Client: The target is a putative bacterial pterin-4-alpha-carbinolamine dehydratase: MSDILDKNEIKENLDSLDGWIIKNNLLYKKFSFKTFMNAFSFMNIIADQSEKVDHHPKIINEYSTVEIELFTHSSSSITDKDFSLAKFIDNIYEEIFS

The starting antibody Fv is: VH: QVQLKQSGPGLVAPSQSLSITCTVSGFSIDDYFFSWVRQPPGKGLEWLGVILADVFRDYNSALKSRLTISKDNSKSQVFLKMNSLQSEDTARYYCASRPLVSKYKFYWGQGTSVTVSA VL: DVLMTQSPLSLPVSLGDQASISCRSSQSLKDSQGRYRLEWYLQKPGQSPKLLIYKMSNRYSGVPNRFSGSGSGTDFTLKISRVEAEDLGVYYCFQIRDFSRTFGGGTKLEIK

The two are predicted to dock like this:
Amino acid sequence: MSDILDKNEIKENLDSLDGWIIKNNLLYKKFSFKTFMNAFSFMNIIADQSEKVDHHPKIINEYSTVEIELFTHSSSSITDKDFSLAKFIDNIYEEIFS
Amino acid sequence: QVQLKQSGPGLVAPSQSLSITCTVSGFSIDDYFFSWVRQPPGKGLEWLGVILADVFRDYNSALKSRLTISKDNSKSQVFLKMNSLQSEDTARYYCASRPLVSKYKFYWGQGTSVTVSA
Amino acid sequence: DVLMTQSPLSLPVSLGDQASISCRSSQSLKDSQGRYRLEWYLQKPGQSPKLLIYKMSNRYSGVPNRFSGSGSGTDFTLKISRVEAEDLGVYYCFQIRDFSRTFGGGTKLEIK
């Protein structure tokens, strides 16, 4: 309930991230990897975190690329849960795969 | 308040296995990468591997076949197991945490001195 | 694997001198976002290593501004503008580009 964000809050959170955009009302980023196995390791880490926080992105993989779409269906909006997971994903990519 | 306390054997016979435990207090182990690093006497640092969450592990390629890194969240512990030890595996072994979130800090264990001798 | 070569192996200095430590990698450490995946650590006698510099040039929290990191491609430098007694010890570069993580061989900073 209190995790719903207004337009200014979405902009501020988006500005604090690296390379995420609003695409079709979804928080979106595309990631590239050296190998297919790296892309799969990345997705496995995201899946593990998603289960722990009970918040699941749409994940689209094609070979060595992964697209992430974040949205909170129960609120029909982008929420702080989406931004928290985006930051986790960025940290993993930067630390391990970039 | 925040500690990585290491425990394990100081002396290991050749061809035996090493097990070192890193017990974490003062933070959740799910918020960190955990790495193992060793330092032979009078020599430099050698990275051994890393664990993140329950699902991601990576290892030093030269040692990969002999290494296992694991954790137990209920005990707040991270483990290093190394098989088939030889004299060149004599070293001080460190566990180290690397924060996932920028507001958290890096922490290192005190190190565990391991001697491999017949 | 990415090989890291440090020079010099030993660097004797007087307090107040500028010190410069070099690190060379066998492959570029530049990631897909244009950032260099190189760190510098200091290990004082009897202590665990401590992070000084991350992403080539960013000082870790609490690190004095007399420490600076620079470089490009495969060539990296740690500079200390005015060496103090607390700066003595062994300096390591460390690459975290991809899964192949390696330390340099170390440079001992000591009083001549």
């Amino acid at each position: 309930m209190s995790d719903i964000l207004d337009k200014n809050e979405i902009k501020e959170n988006l500005d604090s991230l690296d390379g995420w955009i609003i695409k079709n009302n979804l928080l979106y980023k595309k990631f590239s990897f050296k190998t297919f196995m790296n892309a799969f390791s990345f997705m496995n880490i995201i899946a593990d975190q998603s289960e722990k926080v009970d918040h699941h992105p749409k994940i689209i993989n094609e070979y060595s690329t992964v697209e992430i779409e974040l949205f909170t269906h129960s609120s029909s909006s982008i929420t702080d849960k989406d931004f928290s997971l985006a930051k986790f994903i960025d940290n993993i990519y930067e630390e391990i795969f970039s | 308040q925040v500690q990585l306390k290491q425990s394990g054997p100081g002396l290991v016979a050749p061809s035996q296995s090493l097990s070192i435990t890193c017990t974490v207090s003062g933070f959740s182990i799910d918020d960190y990468f955990f790495s193992w690093v060793r330092q032979p006497p009078g020599k430099g640092l050698e990275w051994l591997g890393v664990i993140l969450a329950d699902v991601f592990r990576d290892y030093n390629s030269a040692l990969k076949s002999r290494l296992t890194i694991s954790k137990d969240n209920s005990k707040s512990q991270v483990f290093l197991k190394m098989n088939s030890l030889q004299s060149e595996d004599t070293a001080r072994y460190y566990c180290a945490s690397r924060p996932l979130v920028s507001k958290y800090k890096f922490y290192w264990g005190q190190g565990t001195s391991v001697t491999v001798s017949a | 694997d990415v090989l890291m070569t440090q020079s010099p192996l030993s660097l004797p200095v007087s307090l107040g001198d500028q010190a410069s430590i070099s690190c060379r990698s066998s492959q570029s450490l530049k990631d897909s976002q244009g950032r260099y995946r190189l760190e510098w650590y200091l290990q004082k006698p009897g202590q665990s290593p401590k992070l000084l510099i991350y992403k080539m040039s960013n000082r870790y929290s609490g690190v004095p501004n007399r420490f600076s990191g620079s470089g490009s491609g495969t060539d990296f430098t740690l500079k200390i503008s005015r060496v103090e007694a607390e700066d003595l010890g062994v300096y390591y570069c460390f690459q975290i580009r991809d899964f192949s993580r390696t330390f340099g061989g170390g440079t001992k900073l000591e009083i001549k």

How does it sit?

Consultant: All structures and outcomes here are computed, with no experimental confirmation. Numbering runs sequentially along each chain. Heavy F33, L52, V55, F56 and L100 cover a helical, largely hydrophobic patch around target I45, F88, I92 and I96. Beside it, heavy R98 pairs with target E95, while the light chain meets target E94 and S98.

Client: With heavy L52I and V55Y in CDR-H2, would the binder hold on more firmly?

Consultant: No, less firmly, by prediction. Heavy L52 rests against target I45 and I92, and heavy V55 against target N44, I45 and D48. The variant has no reliable pose. Altered branching or a bulky ring may fit poorly, but neither change is isolated.

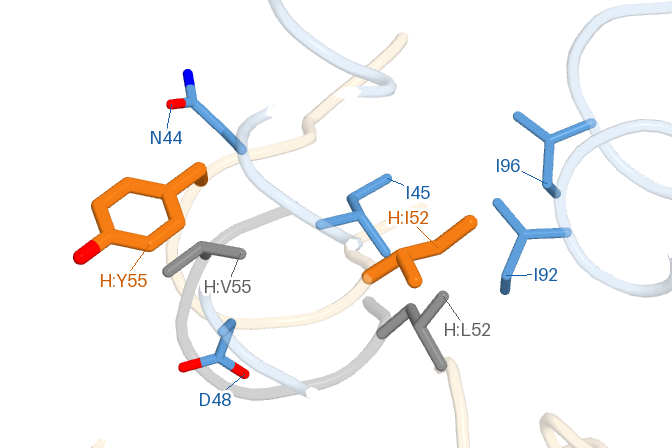
Heavy L52I and V55Y, old side chains gray and new orange, with target N44, I45, D48, I92 and I96 in blue. In every panel, a dashed line is a polar contact in that particular model; the discussion ignores those that don't recur across predictions.

Client: Is binding enhanced by heavy V55I alone?

Consultant: No, predicted binding is diminished, and the placement becomes uncertain. Isoleucine adds just one carbon, suggesting that valine has little spare room against the target helix.

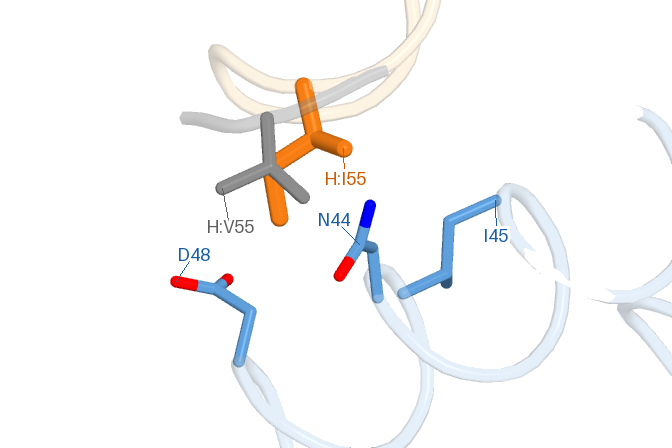
Heavy V55I beside target N44, I45 and D48.

Client: Which way does affinity shift with heavy V55R plus light S32T and R37N in CDR-L1?

Consultant: Downward, the prediction says. Originally, light R37 hydrogen-bonds to the target E94 backbone, and light S32 grazes target Y93 and S98. No dependable pose shows what replaces this. Crowding at heavy 55 is again plausible, though the light changes may contribute.

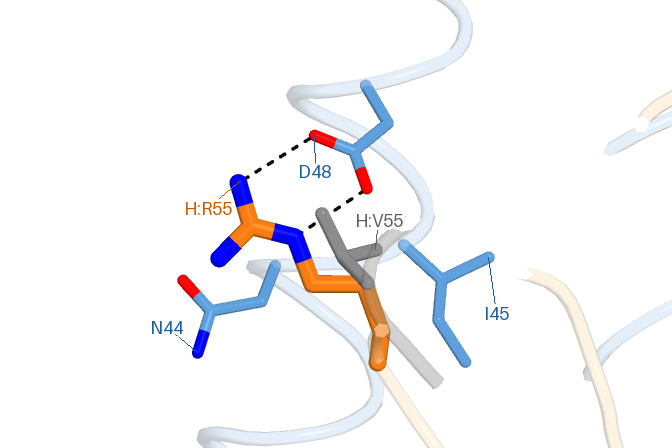
Heavy V55R beside target N44, I45 and D48.

Client: Should light D98E, in CDR-L3, go into affinity maturation?

Consultant: Yes; it seems to boost predicted binding, and it joins the running best. Aspartate scarcely reaches target K34, whereas glutamate forms a salt bridge, probably helped by its extra methylene.

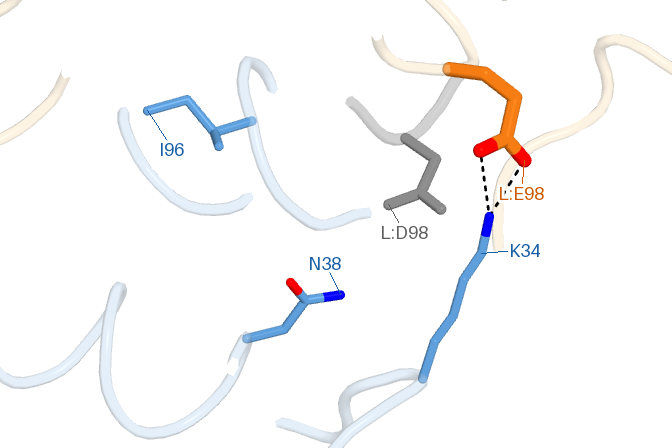
Light D98E with target K34, N38 and I96.

Client: Can heavy V101G and Y104L in CDR-H3, with light E98D, out-bind the running best?

Consultant: No, the variant is predicted to fall short. Heavy 101 only brushes the target either way, and heavy 104 makes no lasting contact. Light D98 keeps the bridge to target K34 here, so a broken bridge is not the explanation. Light F99 gains packing, but heavy L100 loses its backbone hydrogen bond to target N91, perhaps because the neighboring glycine loosens the loop.

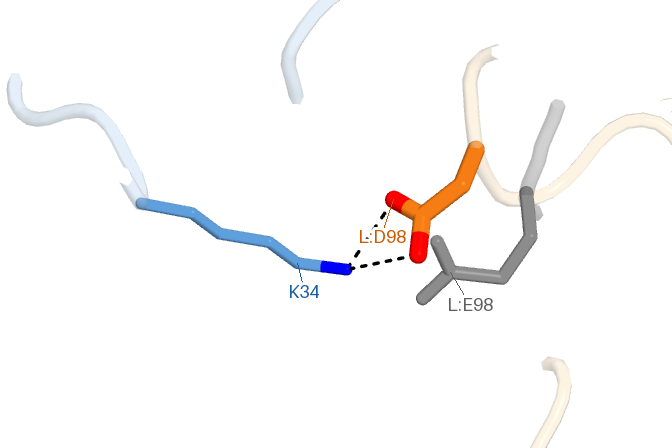
Light E98D with target K34.

Client: Would heavy L52F and A53G give a firmer hold?

Consultant: Yes, a firmer hold is expected, and both are carried forward. In the running best, heavy L52 only skims the hydrophobic patch; phenylalanine settles against target I45, F88 and I92. Heavy 53 stays marginal, while heavy D54 gains a backbone hydrogen bond to target D48 and heavy L100 gains packing against target N91. The ring plausibly fills space while glycine lets the loop adjust, but their contributions cannot be separated.

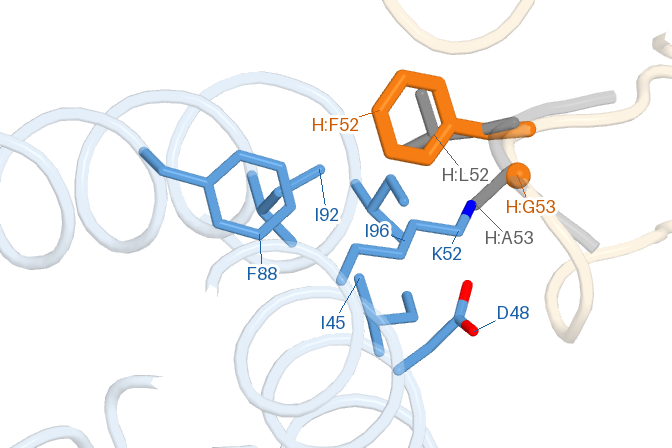
Heavy L52F and A53G with target I45, D48, K52, F88 and I92.

Client: Do heavy F52Y and F56Y, with light S32G, enhance binding?

Consultant: No, modelled binding is diminished. Heavy Y52 keeps target F88 and I92 but loses I45, while heavy Y56 retains target I45 and I96. Light G32 no longer grazes target Y93, light D31 loses target S98, and light F99 loses target I96. Hydroxyls may suit the greasy patch poorly, or glycine may unsettle CDR-L1.

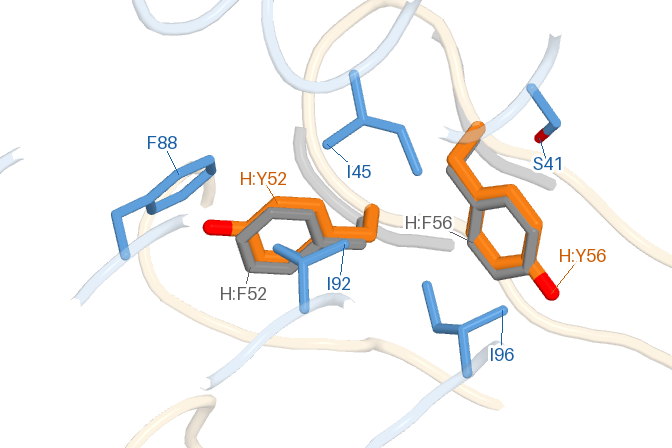
Heavy F52Y and F56Y with target I45, F88, I92 and I96.

Client: Predict how heavy F33I in CDR-H1, heavy F52S and light E98K shift affinity.

Consultant: Sharply downward, by prediction, with no trustworthy pose. The variant removes heavy F33's ring from target E95 and I96, strips the ring from heavy 52, and turns target K34's partner positive. Any of these could hurt.

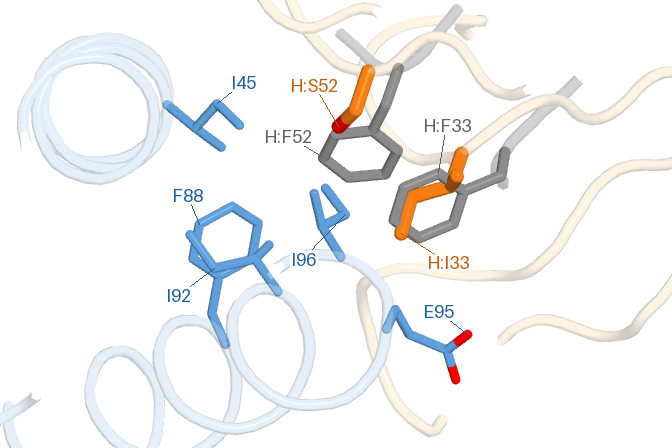
Heavy F33I and F52S with target I45, F88, I92, E95 and I96.

Client: Should heavy F56W and V101R, with light S32V, go forward?

Consultant: No; they seem to undermine predicted binding severely. Heavy F56 lies against target I45 and I96, whereas the other two positions hardly touch. Tryptophan may be too large, but without a credible pose the cause stays open.

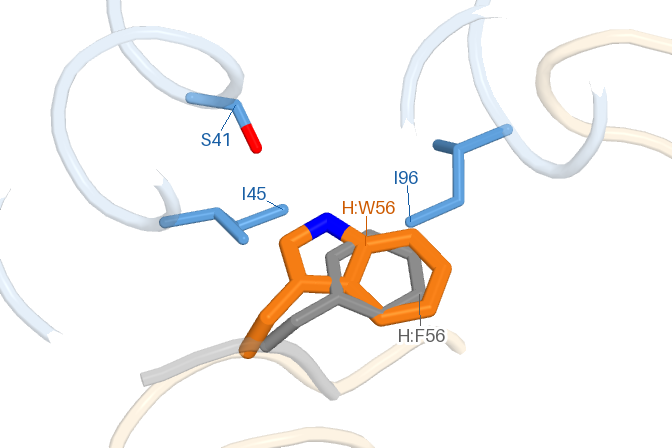
Heavy F56W, laid onto the earlier design's pose, with target S41, I45 and I96.

Client: Can heavy L100A with light S32D and R101G beat the running best?

Consultant: No, predicted binding falls far short, and no clear pose emerges. Alanine probably cannot replace heavy L100's packing against target F88, N91 and I92. Glycine removes the CDR-L3 side chain that bonds to target E95's backbone, and aspartate adds charge near an acidic stretch. The blame may be shared.

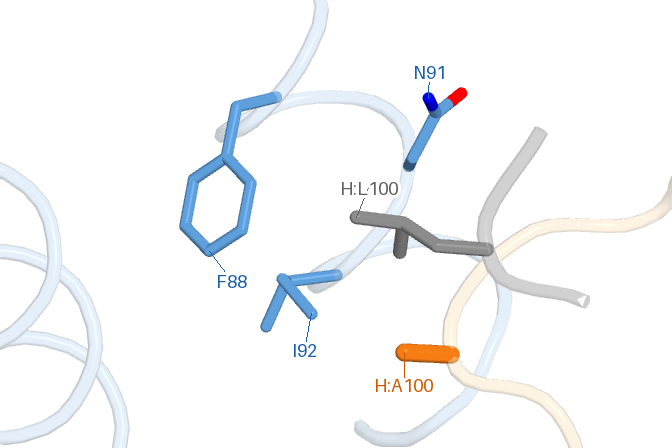
Heavy L100A with target F88, N91 and I92.

Client: Would light D31N hold the target more firmly?

Consultant: No, about as firmly in the prediction, so it is not kept. Both side chains touch and hydrogen-bond to target S98, suggesting the charge is dispensable. Extra contacts from light E98 and F99 bring no evident benefit.

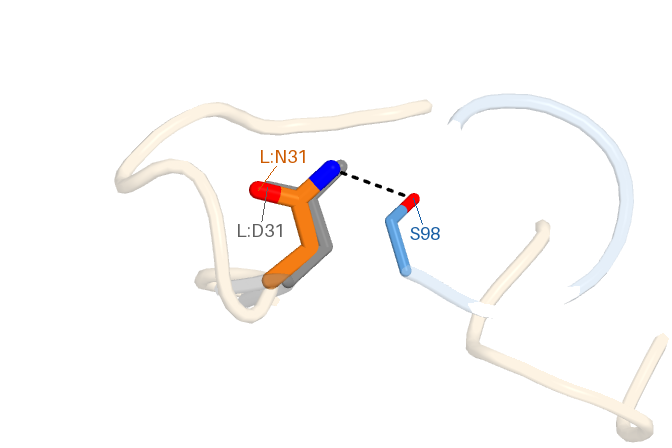
Light D31N with target S98.

Client: Is binding enhanced by heavy F106A, in CDR-H3?

Consultant: No, computed binding is essentially unaltered. Neither residue consistently touches the target, which probably explains the indifference. The running best keeps phenylalanine.

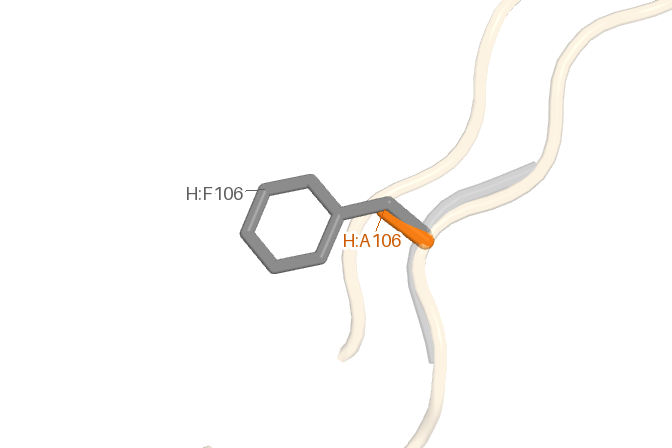
Heavy F106A, with no target residue close enough to draw.

Client: In which direction does heavy G53L move affinity?

Consultant: Downward; affinity is expected to drop. Glycine sits at the fringe of target D48 and K52, while leucine reaches target F88. That new hydrophobic contact may come at the cost of crowding or loop strain.

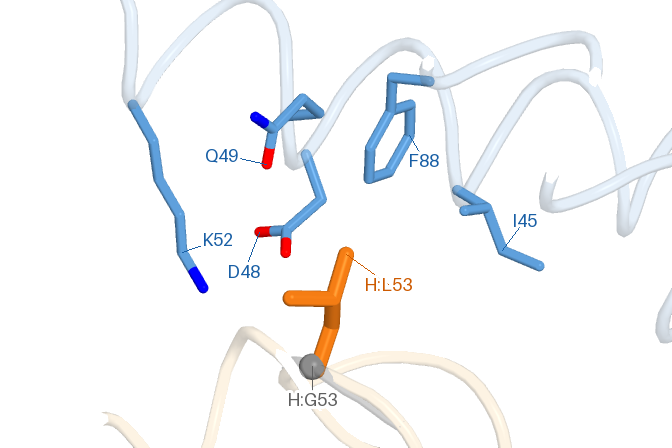
Heavy G53L with target I45, D48, Q49, K52 and F88.

Client: Does heavy F52M belong in affinity maturation?

Consultant: No; it seems to weaken modelled binding. Methionine keeps target I45 and I92 but misses F88, and heavy L100 loses packing against target N91 and I92. A flexible chain apparently supports this cluster less well than a rigid ring.

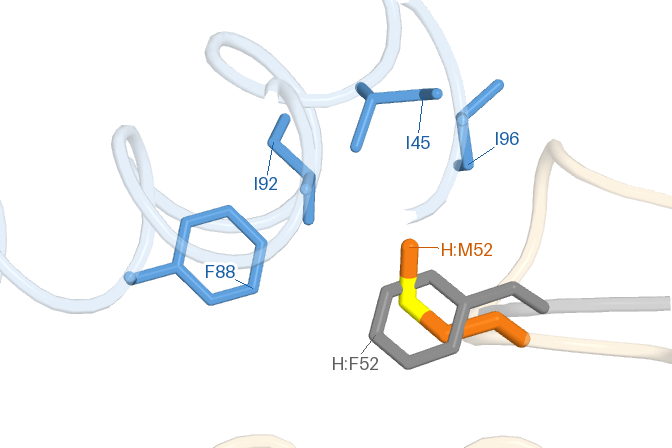
Heavy F52M with target I45, F88, I92 and I96.

Client: Can heavy F33A out-bind the running best?

Consultant: No, it is predicted to fall far short. Removing just the ring that covers target E95 and I96 leaves no convincing pose, suggesting that heavy F33 is an anchor.

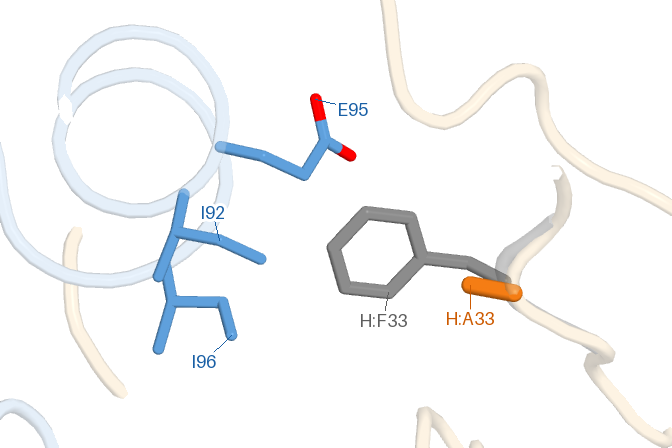
Heavy F33A, laid onto the earlier design's pose, with target I92, E95 and I96.

Client: With light S32N, R35K and R37K, all in CDR-L1, would the hold be firmer?

Consultant: Yes, firmer by prediction, and all three are kept. Where serine made glancing contact, light N32 hydrogen-bonds to target Y93 and rests against S98. Light R35 hardly reaches target D18 and E94 in the running best, but lysine forms a salt bridge to E94. Light K37 gives up arginine's bridges to target E94 and E95, keeps the bond to E94's backbone, and adds one to target S98. Better-placed polar groups may explain the gain, though no single change can be credited.

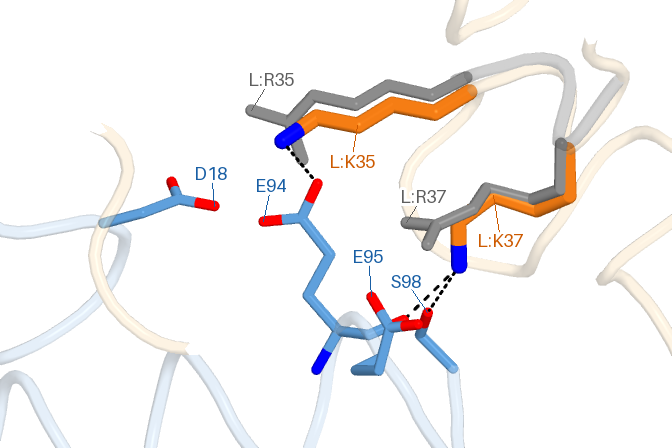
Light R35K and R37K with target D18, E94, E95 and S98.

Client: Which design is best overall?

Consultant: The one combining heavy L52F and A53G with light S32N, R35K, R37K and D98E. It is predicted to bind far better than the start: VH: QVQLKQSGPGLVAPSQSLSITCTVSGFSIDDYFFSWVRQPPGKGLEWLGVIFGDVFRDYNSALKSRLTISKDNSKSQVFLKMNSLQSEDTARYYCASRPLVSKYKFYWGQGTSVTVSA VL: DVLMTQSPLSLPVSLGDQASISCRSSQSLKDNQGKYKLEWYLQKPGQSPKLLIYKMSNRYSGVPNRFSGSGSGTDFTLKISRVEAEDLGVYYCFQIREFSRTFGGGTKLEIK

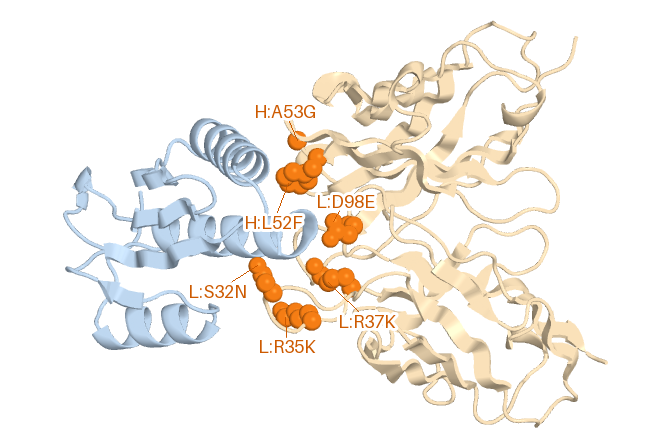
The final complex, target pale blue and binder pale orange, with side chains that differ from the start as orange spheres.

Client: What does this target want from a binder?

Consultant: The predictions favor a closely fitted hydrophobic center over target I45, F88, I92 and I96. Single changes support phenylalanine at heavy 33 and 52, valine at heavy 55, and glycine over leucine at heavy 53. Heavy F56 and L100 also look worth keeping, though that evidence comes from combined changes.

At the rim, they favor polar side chains with suitable reach: glutamate at light 98 for target K34 and, as a group, light N32, K35 and K37 for target Y93, E94 and S98. Light 31 accepts aspartate or asparagine, and heavy 106 tolerates alanine. They argue against enlarging heavy 53 or 55, removing the central rings and, more tentatively, adding hydroxyls over the hydrophobic patch.